Nanobody design against Ras suppressor protein 1

The nanobody covered the row of strands that lines the concave face of Ras suppressor protein 1 (RSU1), a leucine-rich repeat protein, along with adjoining loops. This surface mixes charged, aromatic and aliphatic side chains.

Target sequence: SKSLKKLVEESREKNQPEVDMSDRGISSMLDVNGLFSLAHITQLVLSHNKLTTVPPNVAELKNLEVLNFFNNQIEELPTQISSLQKLKHLNLGMNRLNTLPRGFGSSRLLEVLELTYNNLNEHSLPGNFFYLTTLRALYLSDNDFEILPPDIGKLTKLQILSLRDNDLISLPKEIGELTQLKELHIQGNRLTVLPPELGNLDLTGQKQVFKAENNPWVTPIADQFQLGVSHVFEYIRSETYKYLYGRHMQANPEPPKKNNDKSKKISRKPLAAKNK

Starting nanobody: QGQLVESGGGLVQPGGSLRLSCADAGFTFDLYAMAWYRQAPGKERELVARITYGGRTNYADFVKGRFTISRDNAKSTLYLQMNSLKPEDTAMYYCAATKYTEWDLRPSEYDYWGQGTRVTVSA

Predicted starting complex, target first:
């Protein structure tokens, strides 16, 4: 295989816009000589490496549209990540993030944000996170969210929202403001009821995906799921359900017990599937 | 919800052509990277070609310009045009989709798979 030095040289000499440095045992981007001089590149893949941090120098790659850090050990990001003004696709899946940097929402063109398999919760999101109004896909699966902030309703261009395998106890009514949503993944949480406003969305057709299994749904909702997703949406739009929902929220019942076994939160390196 | 269906396989003479299609049956096609894989009897699945949601392509070395991957996001369909077919191209062909970038993905990292379509190139 080509050395990292050769990859950098070839990109520079041939003006190649895409650089793939995946699976190279890289522990620091600063160890890759000449990387930050490649101002022309639009795509950088650093997946399956051993990165623990990302240096501020990443901002020198001004033309990046795609930046992939999938499956590293990244614990924090520099505030300069948001200065990548052309960035459309950011993959931070399978890392060790417990917070996002101040000002993260200043990325004005971001369309896809992958944060699956991190240690994020609702307090991890910076104050301007929901200014990412260009997002079409937001993947927050396999994190530690208990609450989805109401400001989620500001992301009106979202087509995919994945919240699979978190600790969610409720969905905010503002979920109903996501009128472009085509896929909603909420399976594997602690959800008992759905907000009636979810009924405003068209998630039951053949071009849509709604996944909600493995939640402790109250019996009236669980019964509708047995009949099918279209029955769930018909029910939550009904006046009968709106009354039931109001009574449920007024009663303020104790949330179902939290599952403290996090052993299923594993690296995307499908090592369980391969039996290492 | 969320199923890929391949078609277009069949029996063909060496040097012939086939066009494989893969239809999306229930996900947001234009936000996924797509790939074709193949598996001959007794062998592991191997990448044939992949294409990003934006249309950038990558091919396995053995393709050598004979195959062309393409996508039509309006029709939610992925294609593989296979020309100059050889007996060693005989395999089950699978389409796959993932929300991750298309670089260095292993088969286990794809979110959706089709059931496959058989291509047989007579010896």
């Amino acid at each position: 295989s080509k050395s990292l030095k050769k990859l950098v040289e070839e990109s520079r000499e041939k003006n190649q816009p895409e650089v793939d440095m995946s699976d190279r045992g890289i522990s620091s981007m600063l160890d890759v000589n000449g990387l930050f001089s490649l101002a022309h590149i639009t795509q950088l893949v650093l997946s399956h490496n051993k990165l623990t941090t990302v240096p501020p120098n990443v901002a020198e790659l001004k033309n990046l549209e795609v930046l992939n850090f999938f499956n590293n050990q990244i614990e924090e990001l520099p505030t300069q990540i948001s200065s990548l003004q052309k960035l459309k696709h950011l993959n931070l899946g399978m890392n060790r993030l417990n917070t996002l940097p101040r000002g993260f929402g200043s990325s004005r063109l971001l369309e896809v944000l992958e944060l699956t398999y991190n240690n994020l919760n609702e307090h991890s999101l910076p104050g301007n996170f929901f200014y990412l109004t260009t997002l079409r896909a937001l993947y927050l699966s396999d994190n530690d969210f208990e609450i989805l902030p109401p400001d989620i309703g500001k992301l009106t261009k979202l087509q995919i929202l994945s919240l699979r395998d978190n600790d969610l106890i409720s969905l905010p009514k503002e979920i109903g403001e996501l009128t472009q949503l085509k896929e909603l993944h909420i399976q594997g949480n602690r959800l008992t009821v759905l907000p009636p406003e979810l009924g405003n969305l068209d998630l039951t057709g053949q071009k849509q995906v709604f996944k909600a299994e493995n939640n402790p749904w109250v019996t009236p909702i669980a019964d509708q799921f047995q009949l099918g997703v279209s029955h769930v949406f018909e029910y939550i739009r009904s006046e009968t359900y709106k009354y039931l929902y109001g009574r449920h929220m007024q009663a303020n019942p104790e949330p179902p017990k939290k599952n403290n076994d996090k052993s299923k939160k594993i690296s995307r390196k499908p090592l369980a599937a391969k039996n290492k | 919800q969320g199923q890929l269906v391949e078609s277009g396989g069949g029996l063909v003479q060496p040097g012939g052509s086939l066009r494989l299609s893969c239809a999306d049956a229930g996900f947001t096609f234009d936000l996924y990277a797509m790939a074709w894989y193949r598996q001959a009897p007794g062998k592991e699945r191997e990448l044939v070609a992949r294409i990003t949601y934006g249309g950038r392509t990558n091919y396995a070395d053995f393709v050598k310009g004979r195959f062309t991957i393409s996508r039509d996001n309006a029709k939610s369909t992925l294609y593989l045009q296979m020309n100059s077919l050889k007996p060693e191209d005989t395999a089950m062909y699978y389409c796959a989709a993932t929300k991750y970038t298309e670089w260095d993905l292993r088969p286990s990292e794809y979110d959706y798979w089709g059931q496959g379509t058989r291509v047989t190139v007579s010896a």

All structures and effects described here were computed, and none was confirmed by experiment. Numbering runs sequentially along each chain and follows no antibody scheme. Each variant was made from the baseline, the best nanobody up to that point.

In T28H/D104N/E109W, the original T28 of CDR1 had rested on target I160 and made a backbone hydrogen bond to target E183. In CDR3, D104 had grazed target H48, and E109 target R268 and K269. The variant was a far poorer predicted binder. It could not be placed reliably on the target, so no contact explained the loss.

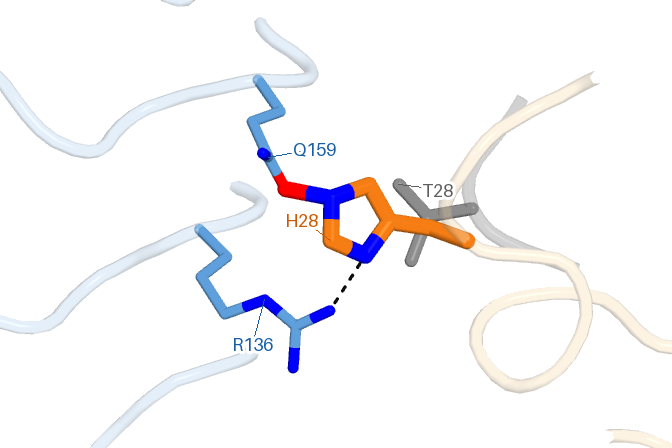
T28H near target R136 and Q159, with the old binder laid onto the new pose, the old side chain gray, the new one orange and target residues blue. Throughout, dashed lines are the polar contacts of just the one model drawn; the text counts only contacts that most of the models share.

F27D/F62S replaced a CDR1 phenylalanine that brushed target E183 and V209, and a framework phenylalanine with no stable contact. Predicted affinity was essentially unchanged. D27 formed salt bridges with target K182 and K207, but the pose shifted and binder T28 and T101 lost hydrogen bonds, perhaps cancelling the gain.

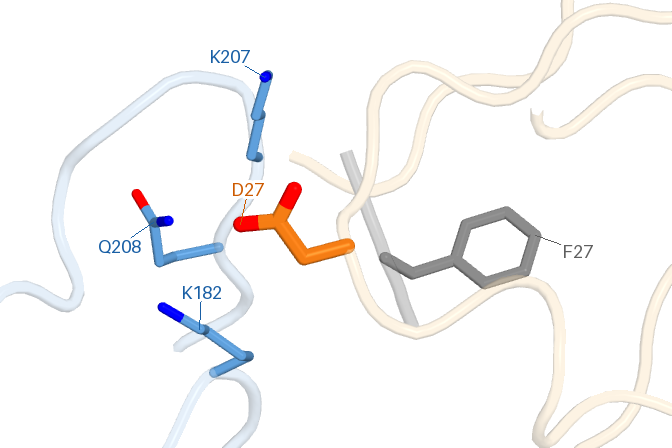
F27D near target K182, K207 and Q208, with the old binder laid onto the new pose.

F27D/T52Y/F62S/K99L repeated that pair and added edits at T52 in CDR2, which had no stable contact, and K99 in CDR3, which lay against target Y139. Predicted affinity increased, and this became the baseline. In a shifted pose, D27 paired with target K182, while L99 nestled among target Y139, I160 and H185, its backbone hydrogen-bonded to Y139. Leucine probably suited this largely nonpolar patch better than charged lysine. Y52 and S62 made no lasting contact, but no variant isolated the leucine's contribution.

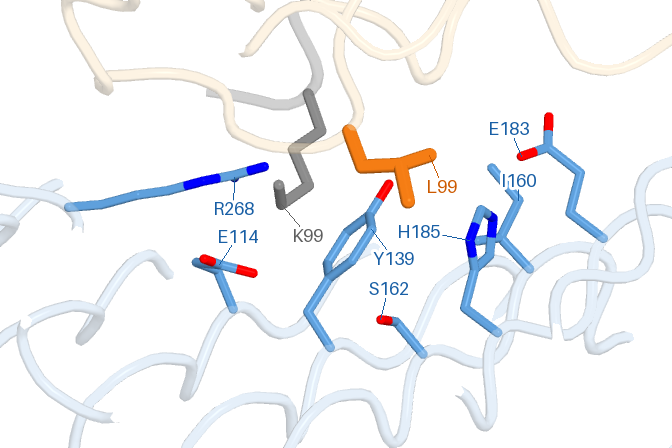
K99L among target Y139, I160 and H185.

T101Q lengthened a CDR3 residue that touched target H89 and hydrogen-bonded to target N91. The predicted effect was neutral. Q101 kept both partners, now bonding to N91 through its backbone, so the longer side chain apparently added little.

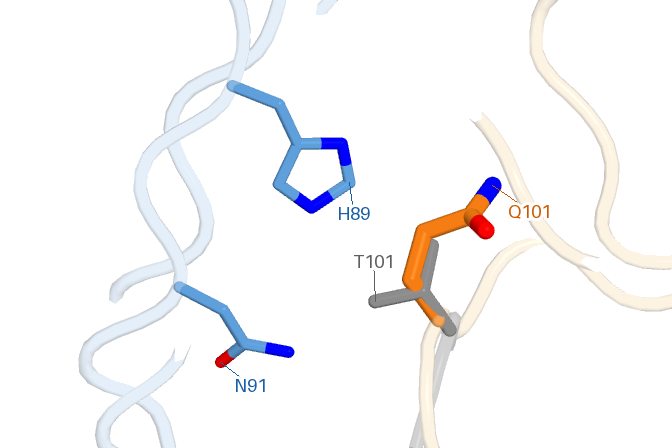
T101Q beside target H89 and N91.

L31F/W103P/D104W altered three contacting residues. L31 had sat against target R136, A137 and I160, W103 against target F70, M94, Y117 and R268, and D104 against target L271. Predicted affinity decreased sharply. F31 added target V112 and Q159, and W104 reached target A273 and K274, but P103 held nothing. The pose shifted, and binder D30 lost its salt bridge to target R136. Crowding in CDR1 and removal of the tryptophan from its patch may both have contributed.

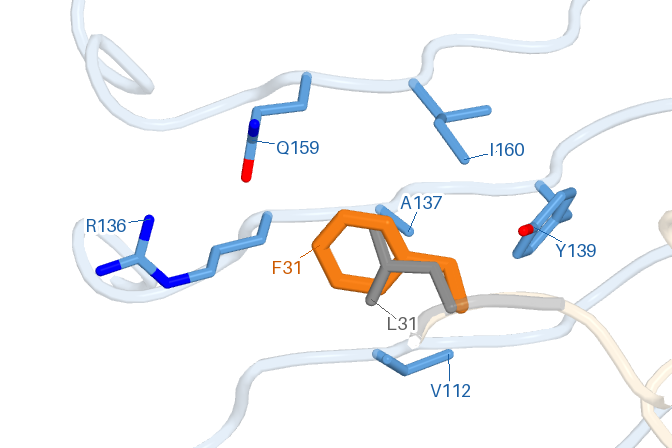
L31F among target V112, R136, A137, Q159 and I160.

In Y52T/G54E/A97R, only the old G54 had a stable contact, a backbone hydrogen bond to target Q43. The variant was a comparable predicted binder and was not kept. E54 bonded to target N68 instead, and R97 formed a salt bridge with target E183 as binder Y112 lost its bond there. This looked like an even exchange of polar contacts.

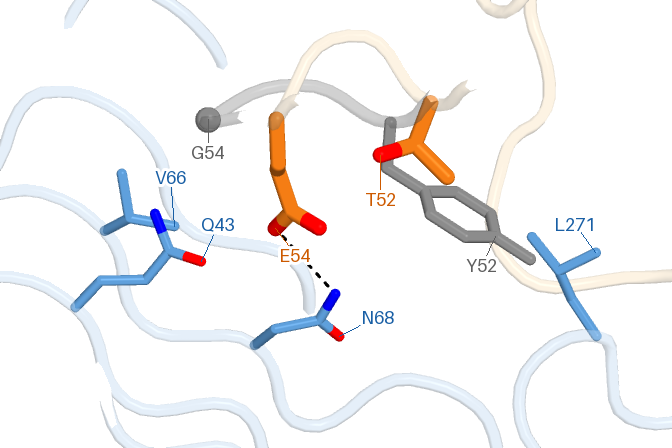
G54E and Y52T with target Q43, V66, N68 and L271.

R106L removed a CDR3 arginine that only skimmed target S267. The predicted effect was slightly positive, and the edit joined the baseline. L106 had no persistent partner, so the contacts did not explain the gain.

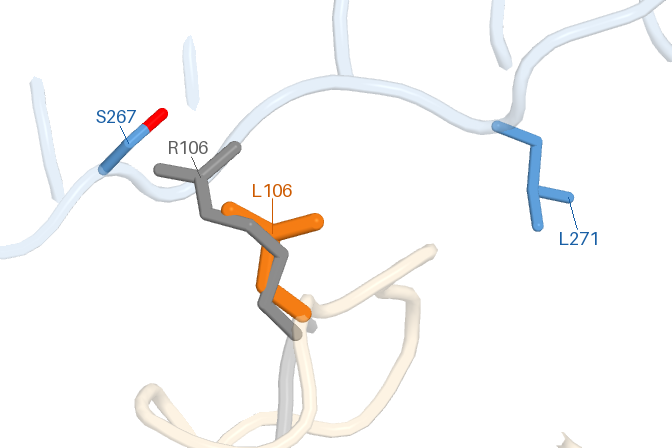
R106L near target S267 and L271.

L31F/L99M/Y100W/D104R changed L31 beside target R136, A137 and I160, and L99 in the target's Y139 patch. Y100 had contacted target T116 and R164, and D104 target P270 and L271. The result was a poorer predicted binder. W100 added target Y117 and R104 met target H48, but M99 lacked the leucine's contact with target I160 and its backbone bond. F31 again spread onto target V112 and Q159 in a shifted pose. One or both leucines may have fitted better than their replacements.

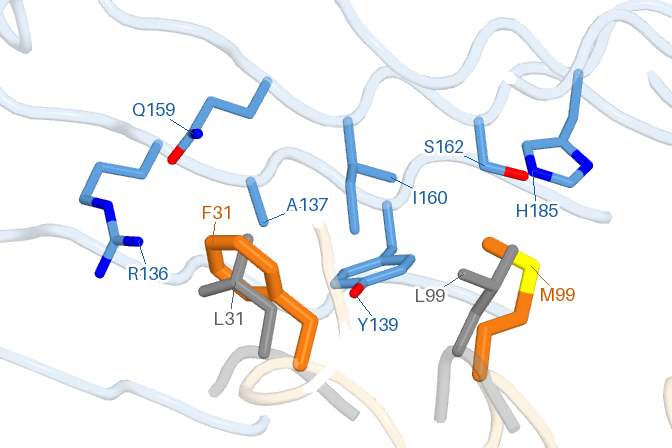
L31F and L99M with target R136, Y139, I160 and H185.

A33V/Y52T/L106R involved little of the interface: Y52 grazed target L271, while A33 and L106 had no stable partners. Predicted affinity decreased. V33 and T52 made no lasting contact, R106 again skimmed target S267, and binder Y100 lost its hold on target R164. The direction agreed with the earlier slight preference for L106, though any cause was probably indirect.

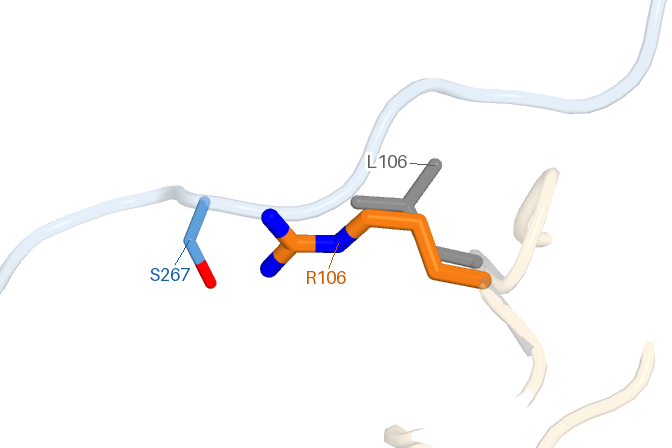
L106R near target S267.

Y100W/W103P/D104R/L105D rebuilt part of CDR3. Y100 had contacted target T116 and R164, W103 target F70 and M94, and D104 target P270 and L271, while L105 had no regular partner. The predicted effect was positive, and all four edits entered the baseline. W100 now covered target F70, M94, Y117 and R268, R104 hydrogen-bonded to target H48, and binder T101 gained a bond to target E114. P103 and D105 made no stable contact. W100 seemed to take over the patch vacated by W103, which could explain why Y100W and W103P fared better together than in the variants carrying only one of them.

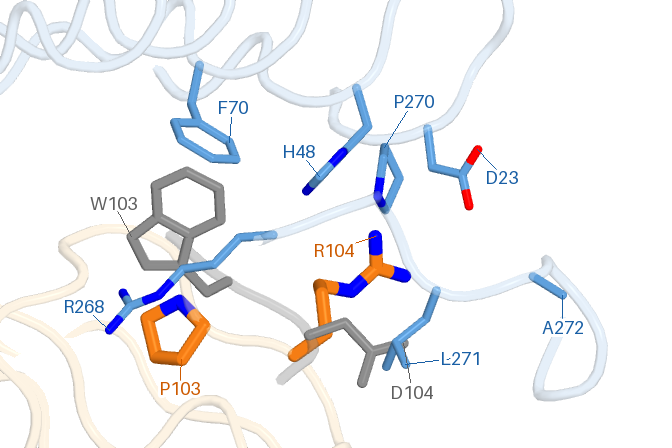
D104R and W103P with target H48, F70, R268 and L271.

Y52T/G54E revisited Y52, now without a stable partner, and G54, whose backbone bonded to target Q43. Predicted affinity stayed about level. E54 touched target V66 and bonded to target N68, but binder Y53 lost its bond to target E111 and binder R56 its salt bridge to target D20. Gains and losses again appeared to balance.

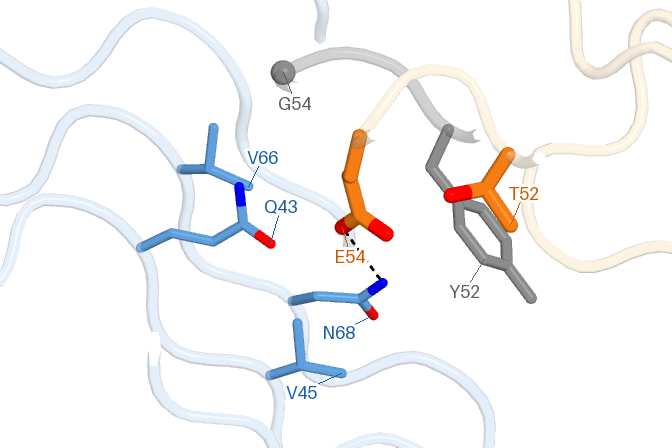
G54E and Y52T with target Q43, V45, V66 and N68.

D27F restored phenylalanine in place of the aspartate paired with target K182. The predicted effect was negative. F27 leaned on target K207, and the salt bridge was gone. This lone edit suggested that an acid suited the lysine-rich edge in this baseline, although F27D/F62S had been neutral in the starting design.

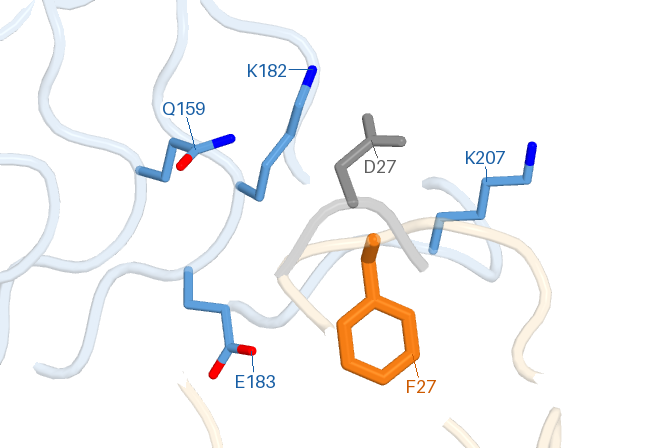
D27F near target K182, E183 and K207.

W100Y/R104W changed the tryptophan on the target's F70 patch and the arginine against target H48 and L271. Predicted affinity hardly moved, and the baseline stayed. Y100 bonded to target R164, while W104 kept a bond to target H48 and reached target A272 and A273. These alternative contacts probably compensated for leaving the patch.

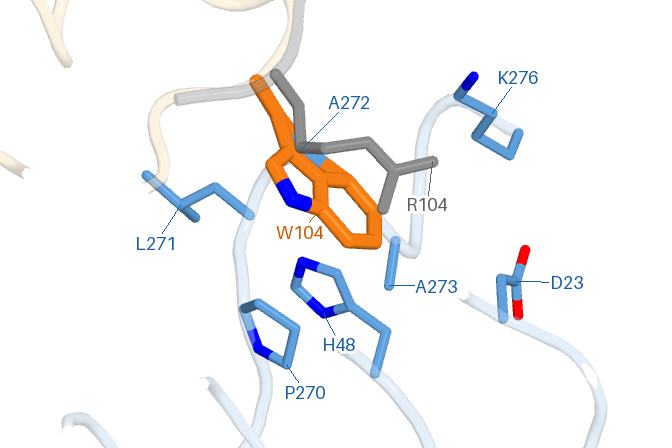
R104W with target H48, L271, A272 and A273.

D27F/N58R/R104W replaced the partner of target K182, a CDR2 asparagine with no stable contact, and the arginine at target H48 and L271. This was a much poorer predicted binder. R58 formed a salt bridge with target D20 and W104 kept both partners, but F27 touched target K182 without a charge pair. Binder L99 and W100 also lost target I160 and Y117, respectively. The earlier variants suggested that D27F explained part of the drop, with the rest due to N58R or the combination.

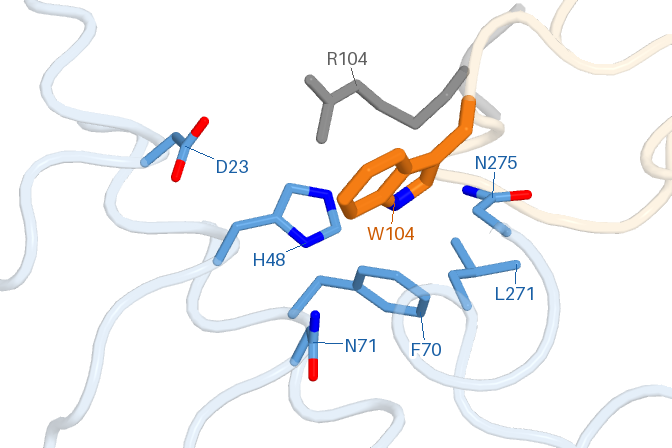
R104W with target D23, H48, F70 and L271.

The best design carried F27D/T52Y/F62S/K99L/Y100W/W103P/D104R/L105D/R106L. It was a far better predicted binder than the start and had a confidently modelled interface.

Final nanobody: QGQLVESGGGLVQPGGSLRLSCADAGDTFDLYAMAWYRQAPGKERELVARIYYGGRTNYADSVKGRFTISRDNAKSTLYLQMNSLKPEDTAMYYCAATLWTEPRDLPSEYDYWGQGTRVTVSA

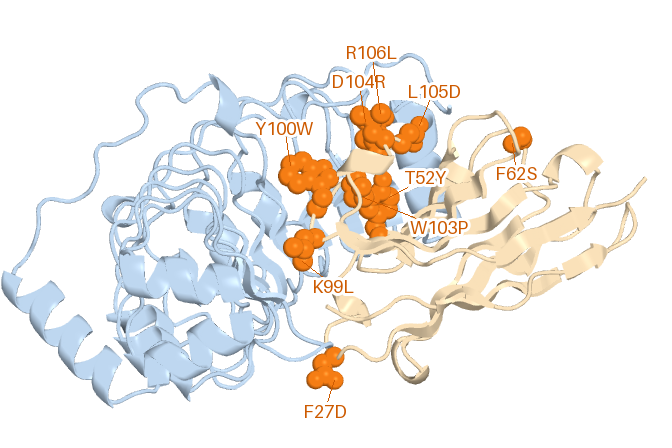
The final complex, with the target pale blue, the binder pale orange and side chains that differ from the start as orange spheres.

Overall, the predictions favored an acid at binder position 27 facing target K182 and, slightly, leucine over arginine at 106. With support only from combined edits, they also favored leucine at 99 against target Y139, I160 and H185, and an aromatic at 100, where tryptophan covered the target's F70 patch when accompanied by P103. At 104, either arginine or tryptophan could bond to target H48. The retained binder residues D30, L31, Y32, Y53, R56, T101 and E102 carried much of the remaining interface. The predictions disfavored restoring F27, as well as combinations containing F31, M99 or R58, even where those residues made contacts of their own.